# Point mutants of a nanobody against a trypanosomatid ribosomal protein L27

The target is the putative 60S ribosomal protein L27 from Trypanosomatidae.

Target sequence: MKFLKPGKVVIMTSGRYAGKKAVIVQNTDTRNKERPYGHSLLAGIKKYPRKVVRGMSKRSITRRSQVGVFLRVVNHKHFLPTRYNMDLSRELRGRINVSDASKKAKSKQLVKRLFQARYNAGNNRWFFQRLRF

Starting nanobody, numbered sequentially rather than by an antibody scheme: AVQLQASGGGFVQPGGSLRLSCAASGFTAPFFIDGWFRQAPGKEREFVSSILYIIGKINYADSVKGRFTISRDNSKNTVYLQMNSLRAEDTATYYCAKKEIPGYRGDTVYWGQGTQVTVSS

Predicted structure:
Amino acid sequence: MKFLKPGKVVIMTSGRYAGKKAVIVQNTDTRNKERPYGHSLLAGIKKYPRKVVRGMSKRSITRRSQVGVFLRVVNHKHFLPTRYNMDLSRELRGRINVSDASKKAKSKQLVKRLFQARYNAGNNRWFFQRLRF
Amino acid sequence: AVQLQASGGGFVQPGGSLRLSCAASGFTAPFFIDGWFRQAPGKEREFVSSILYIIGKINYADSVKGRFTISRDNSKNTVYLQMNSLRAEDTATYYCAKKEIPGYRGDTVYWGQGTQVTVSS
């Protein structure tokens, strides 16, 4: 079943983040005046971490391991669900707010910290890999 | 059953051209990354080109950039590799591949049978 709910990993199909992976933070199936389509708040990867190898300095490893993130409301037609999930509900419980620029910036910082922690721990490895052969 | 059939190989002189084709059947996933790989005798299989058609992303190995062009005909479920300005070092068995996305079974990759390309005077 392809039901869209929080924690579902999706792939962006259009826009500047096309091909990038994201996770649904909030989902809205109902339409409103501002958004006449189904839409979701997505937390996604803006910049994938780069490969690190044996022999790199600690500073280089830290720099190359950084995950860039985005937080954006996206129409359902601009992404496709995958079989993967990344459940952030415990960490995000009531802490994501995009009602104005200041609150959105704080929410994005939280997303950055959460993604970085998951990557550094070796969790959700498929999510942090670019789509390629 | 998933099947890939590569064809279009042959003998060609340096500077010549060939077009490889890879016809696919039995796929049910909504997205694929299509790819071409090659393997010369005594060497490891190497990446040549890929296309993620739904978003228009194409990649080439540095050794073939500007000479090879990957494309896809969705109506025939066929991917092509146009190879121009062929060189002796392009001699290899060429394999097509498809990687299913969103990876229903761990991002399964399906391989076609190889087609031989020989570039010689």

All structures, and all judgments of whether a mutation strengthens, weakens or preserves binding, are computed rather than measured.

## 1. R105S

R105S, in CDR3, leaves predicted affinity about the same. Arg105 only grazes target Arg83, and serine makes no stable contact, so the long, charged side chain appears to contribute little. The starting design remains the parent.

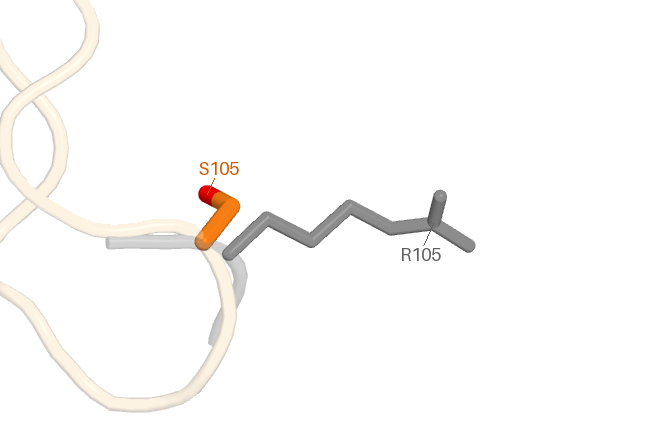
R105S, with the old side chain gray and the new one orange; target residues, blue in other close-ups, are too distant to be drawn. These views use one predicted model apiece and draw its polar contacts as dashes; a bond that most other predictions lack is treated as absent in the text.

## 2. V109I

The CDR3 mutant V109I is predicted to bind about as well as the parent and is not kept. Valine and isoleucine both rest against Phe133, the target's C-terminal residue, and the extra carbon brings no new contact.

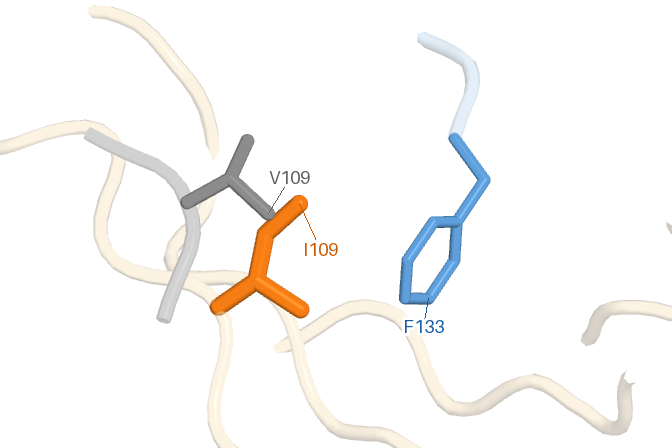
V109I beside target Phe133.

## 3. P102G

P102G, in CDR3, is expected to enhance affinity. Proline lies against target Thr82, whereas glycine forms a main-chain hydrogen bond with the backbone of target Arg83. Glycine has the amide hydrogen that proline lacks, and its flexibility and small size probably help the two backbones pair. This mutant becomes the parent.

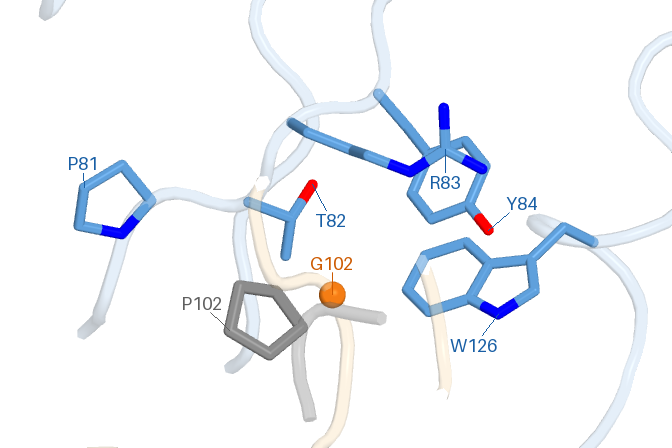
P102G with target Thr82, Arg83 and Tyr84.

## 4. I55W

Predicted affinity falls with I55W in CDR2. Tryptophan keeps isoleucine's contacts with target Thr13, Ala18 and Gly19 and adds a hydrogen bond to the Thr13 backbone, while binder Ile33 reaches target Leu131. These added contacts do not explain the decline. Ile55 stays.

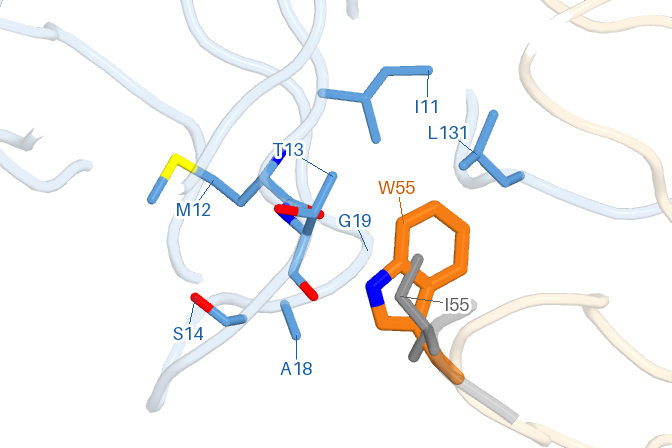
I55W with target Thr13, Ala18, Gly19 and Leu131.

## 5. I54P

The CDR2 mutant I54P is a better predicted binder. Both residues only brush target Thr13 and Leu80, so the contacts offer no explanation. Proline restricts the backbone and may hold the loop in a suitable shape. The parent now carries I54P/P102G.

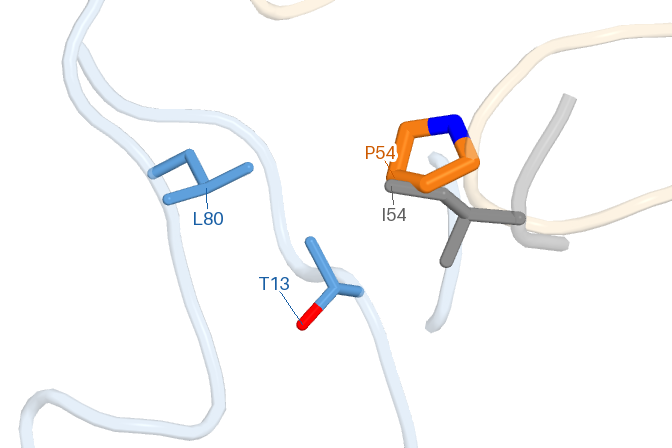
I54P near target Thr13 and Leu80.

## 6. D107F

D107F, in CDR3, is expected to reduce affinity and is dropped. Asp107 forms a hydrogen bond with target Trp126, which phenylalanine trades for packing against target Tyr84 and Trp126. Binder Ile55 also loses contact with target Thr13. The polar bond seems worth more than the aromatic packing.

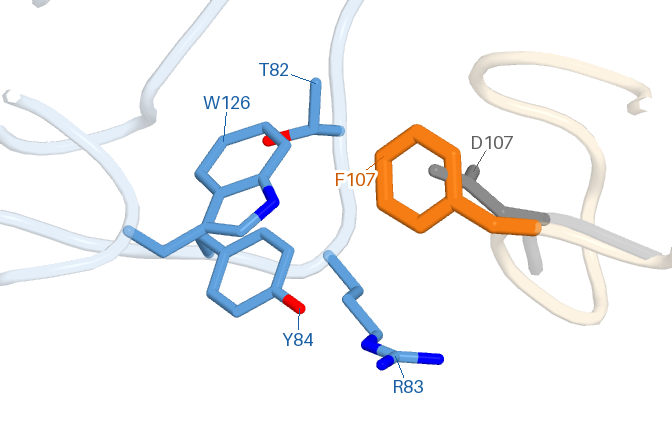
D107F with target Tyr84 and Trp126, the parent superimposed on the mutant's pose.

## 7. D107W

At the same CDR3 position, D107W gives a poorer predicted binder. Tryptophan lies against target Tyr84 and Trp126 and makes a hydrogen bond to Tyr84, but aspartate's bond to Trp126 is gone. A bond to another partner apparently does not compensate, and Asp107 is retained.

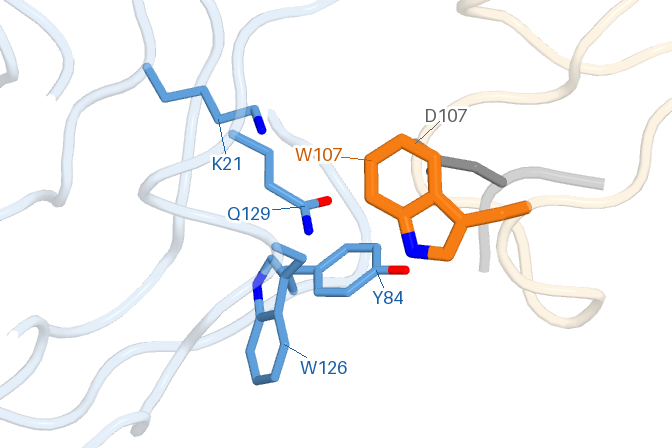
D107W with target Tyr84 and Trp126.

## 8. D34K

D34K reverses a charge in CDR1 with little effect on predicted affinity. Neither residue does more than graze target Phe133. Elsewhere, binder Ser50 gains a contact with Phe133 as binder Val109 loses one, and binder Ile101 meets target Trp126. These shifts may offset one another, and the parent is unchanged.

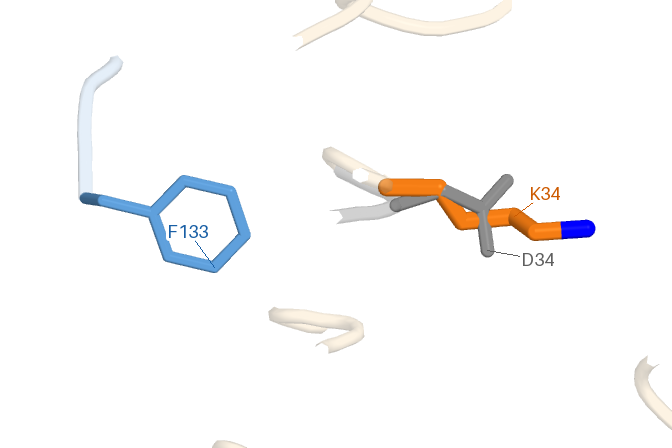
D34K near target Phe133.

## 9. V109D

Predicted affinity holds roughly steady with V109D in CDR3. Aspartate gives up most of valine's contact with target Phe133, and binder Lys99 loses its hydrogen bond to the backbone of target Arg132. Neither interaction appears essential in this parent, which keeps Val109.

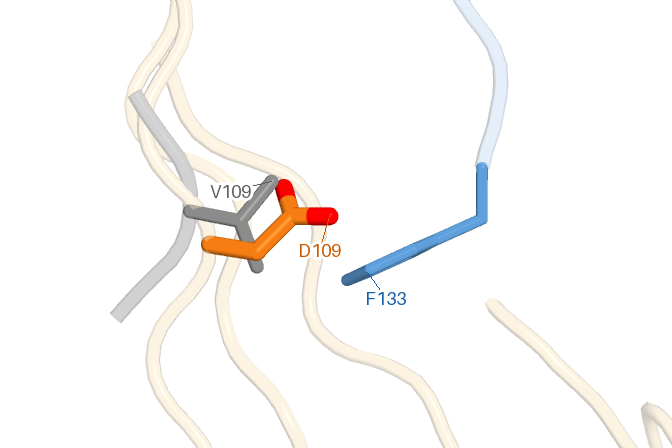
V109D beside target Phe133.

## 10. G102Y

With G102Y in CDR3, predicted affinity falls. Tyrosine sits against target Thr82, as proline did, and the backbone pairing with target Arg83 disappears, although binder Phe31 gains contact with target Leu131. Tyrosine has an amide hydrogen, so the pairing probably also depends on glycine's size or flexibility. Gly102 stays.

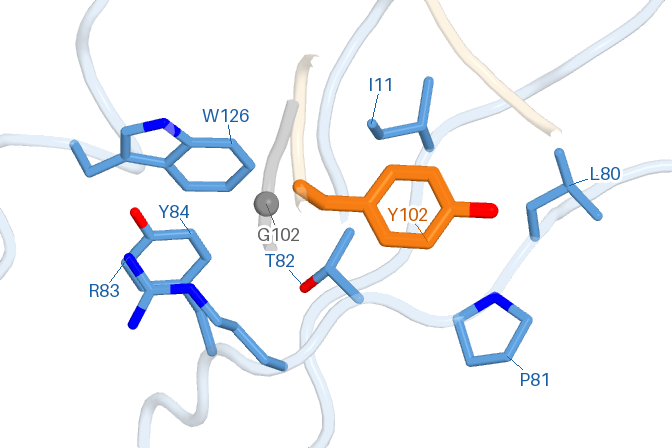
G102Y with target Thr82, Arg83 and Tyr84.

## 11. A97Q

A97Q, at the base of CDR3, is expected to reduce affinity sharply and is discarded. Alanine touches target Phe133, whereas glutamine finds no lasting partner on the target. Phe133 loses binder Phe37 and instead meets binder Ser50, Leu52 and Asn59. Target Arg132 loses both its packing with binder Ile33 and its backbone hydrogen bond with binder Lys99. The longer side chain likely displaces the target's C-terminus.

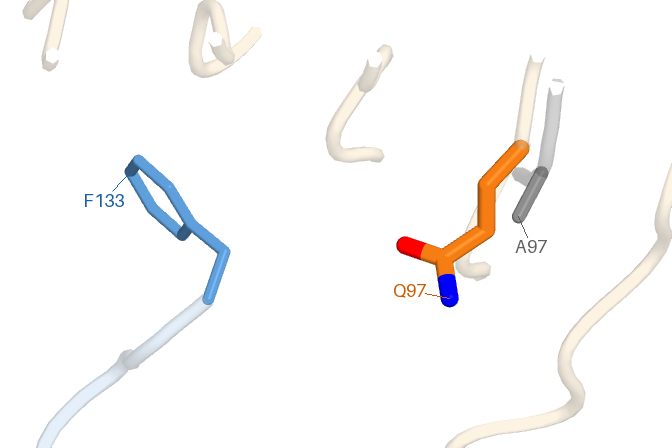
A97Q with target Phe133.

## 12. D107L

The CDR3 mutant D107L is a poorer predicted binder and is set aside. Leucine touches target Trp126, but its side chain cannot form aspartate's hydrogen bond, and binder Val109 loses contact with target Phe133. Phenylalanine, tryptophan and leucine all forfeit the Trp126 bond and the negative charge, suggesting that one or both matter.

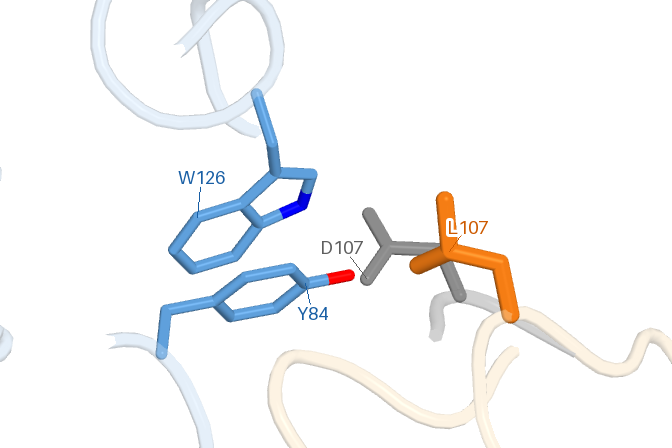
D107L with target Tyr84 and Trp126.

## 13. I55W

Repeated in a CDR2 that now contains Pro54, I55W leaves predicted affinity essentially unchanged. Isoleucine contacts target Thr13 and Ala18. Tryptophan adds target Ile11 and Gly19 and a hydrogen bond to the Thr13 backbone, while binder Pro30 meets target Leu80. The neighbouring proline may make the bulk more tolerable, but the extra contacts again bring no predicted gain, and Ile55 is kept.

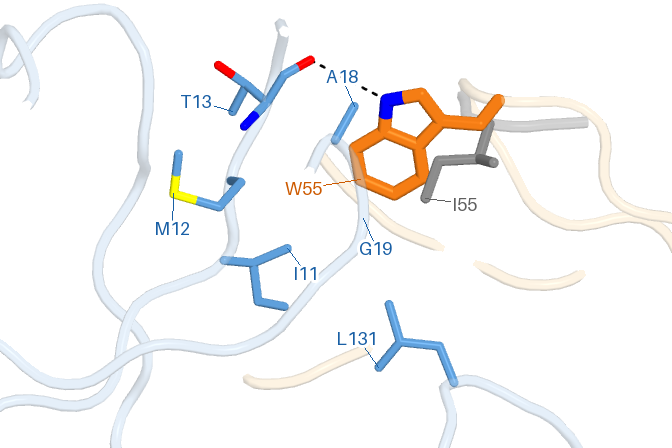
I55W with target Ile11, Thr13, Ala18 and Gly19, the parent superimposed on the mutant's pose.

## 14. I33Y

Predicted affinity rises with I33Y in CDR1. Tyrosine preserves isoleucine's packing against target Arg132 and Phe133, extends it to target Leu131, and forms hydrogen bonds to the backbone of Leu131 and Arg132. Binder Phe31, Ser50 and Pro54 also gain contacts with target Leu131, Phe133 and Thr13, respectively. A ring tipped with a hydroxyl plausibly suits this tail, which offers both nonpolar side chains and accessible backbone. The parent becomes I33Y/I54P/P102G.

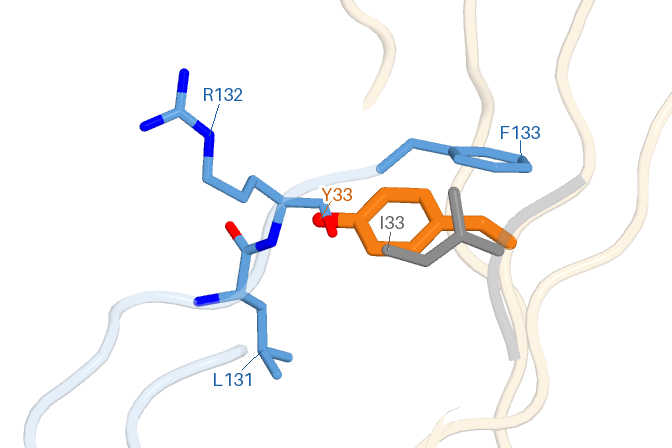
I33Y with target Leu131, Arg132 and Phe133.

## 15. Y104L

Y104L, in CDR3, is about neutral for predicted affinity and is not adopted. Tyrosine only skims target Met1 and Arg83, while leucine forms a hydrogen bond to Arg83 through its own backbone. Neither side chain seems to contribute much.

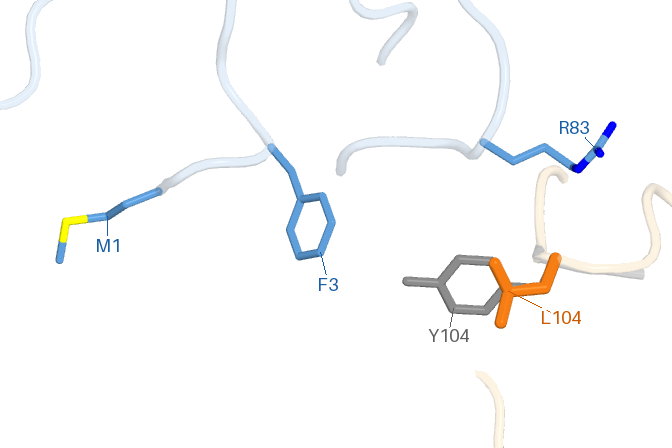
Y104L with target Met1, Phe3 and Arg83.

## 16. A97F

A97F, at the base of CDR3, yields a far poorer predicted binder. Like alanine, phenylalanine contacts target Phe133, but binder Ser50 and Val109 no longer pack against that residue, and Ser50 instead forms a hydrogen bond to its backbone. Binder Tyr33 also loses its bond to the backbone of target Leu131. Since polar glutamine and nonpolar phenylalanine are both costly here, size is the likely cause. Ala97 is retained.

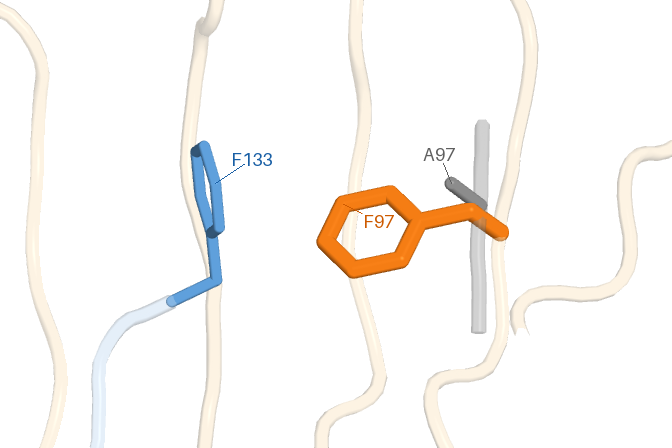
A97F with target Phe133.

## What the predictions favor

The best design is I33Y/I54P/P102G, a far better predicted binder than the starting nanobody, with a confidently modelled interface.

Final sequence: AVQLQASGGGFVQPGGSLRLSCAASGFTAPFFYDGWFRQAPGKEREFVSSILYPIGKINYADSVKGRFTISRDNSKNTVYLQMNSLRAEDTATYYCAKKEIGGYRGDTVYWGQGTQVTVSS

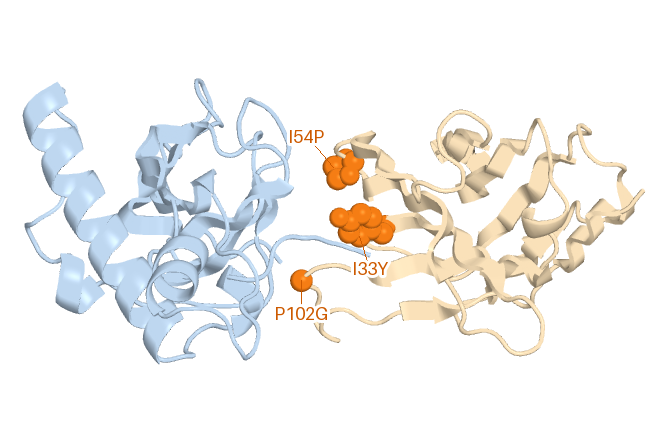
The final complex, with the target pale blue, the binder pale orange and the I33Y/I54P/P102G side chains as orange spheres.

The predictions favor a binder that cradles the target's C-terminal tail. Binder Tyr33, Phe37, Ser50, Ala97, Lys99 and Val109 surround target Phe133. Within this group, position 97 does best when small, and position 33 benefits from a tyrosine that both packs against the tail and bonds to its backbone. Position 109 is more permissive, accepting isoleucine or aspartate.

In CDR3, the models prefer glycine at 102, paired with the backbone of target Arg83, and aspartate at 107, bonded to target Trp126. Binder Phe31, Pro54 and Ile55 cover the patch around target Thr13, where proline is preferred to isoleucine at 54 and isoleucine is sufficient at 55. Binder positions 34, 104 and 105 tolerate the one substitution tried at each.

The changes to avoid, according to these predictions, are bulk at 97, proline or tyrosine at 102, and hydrophobic replacements for Asp107. Tryptophan at 55 shows that more contacts alone need not raise predicted affinity.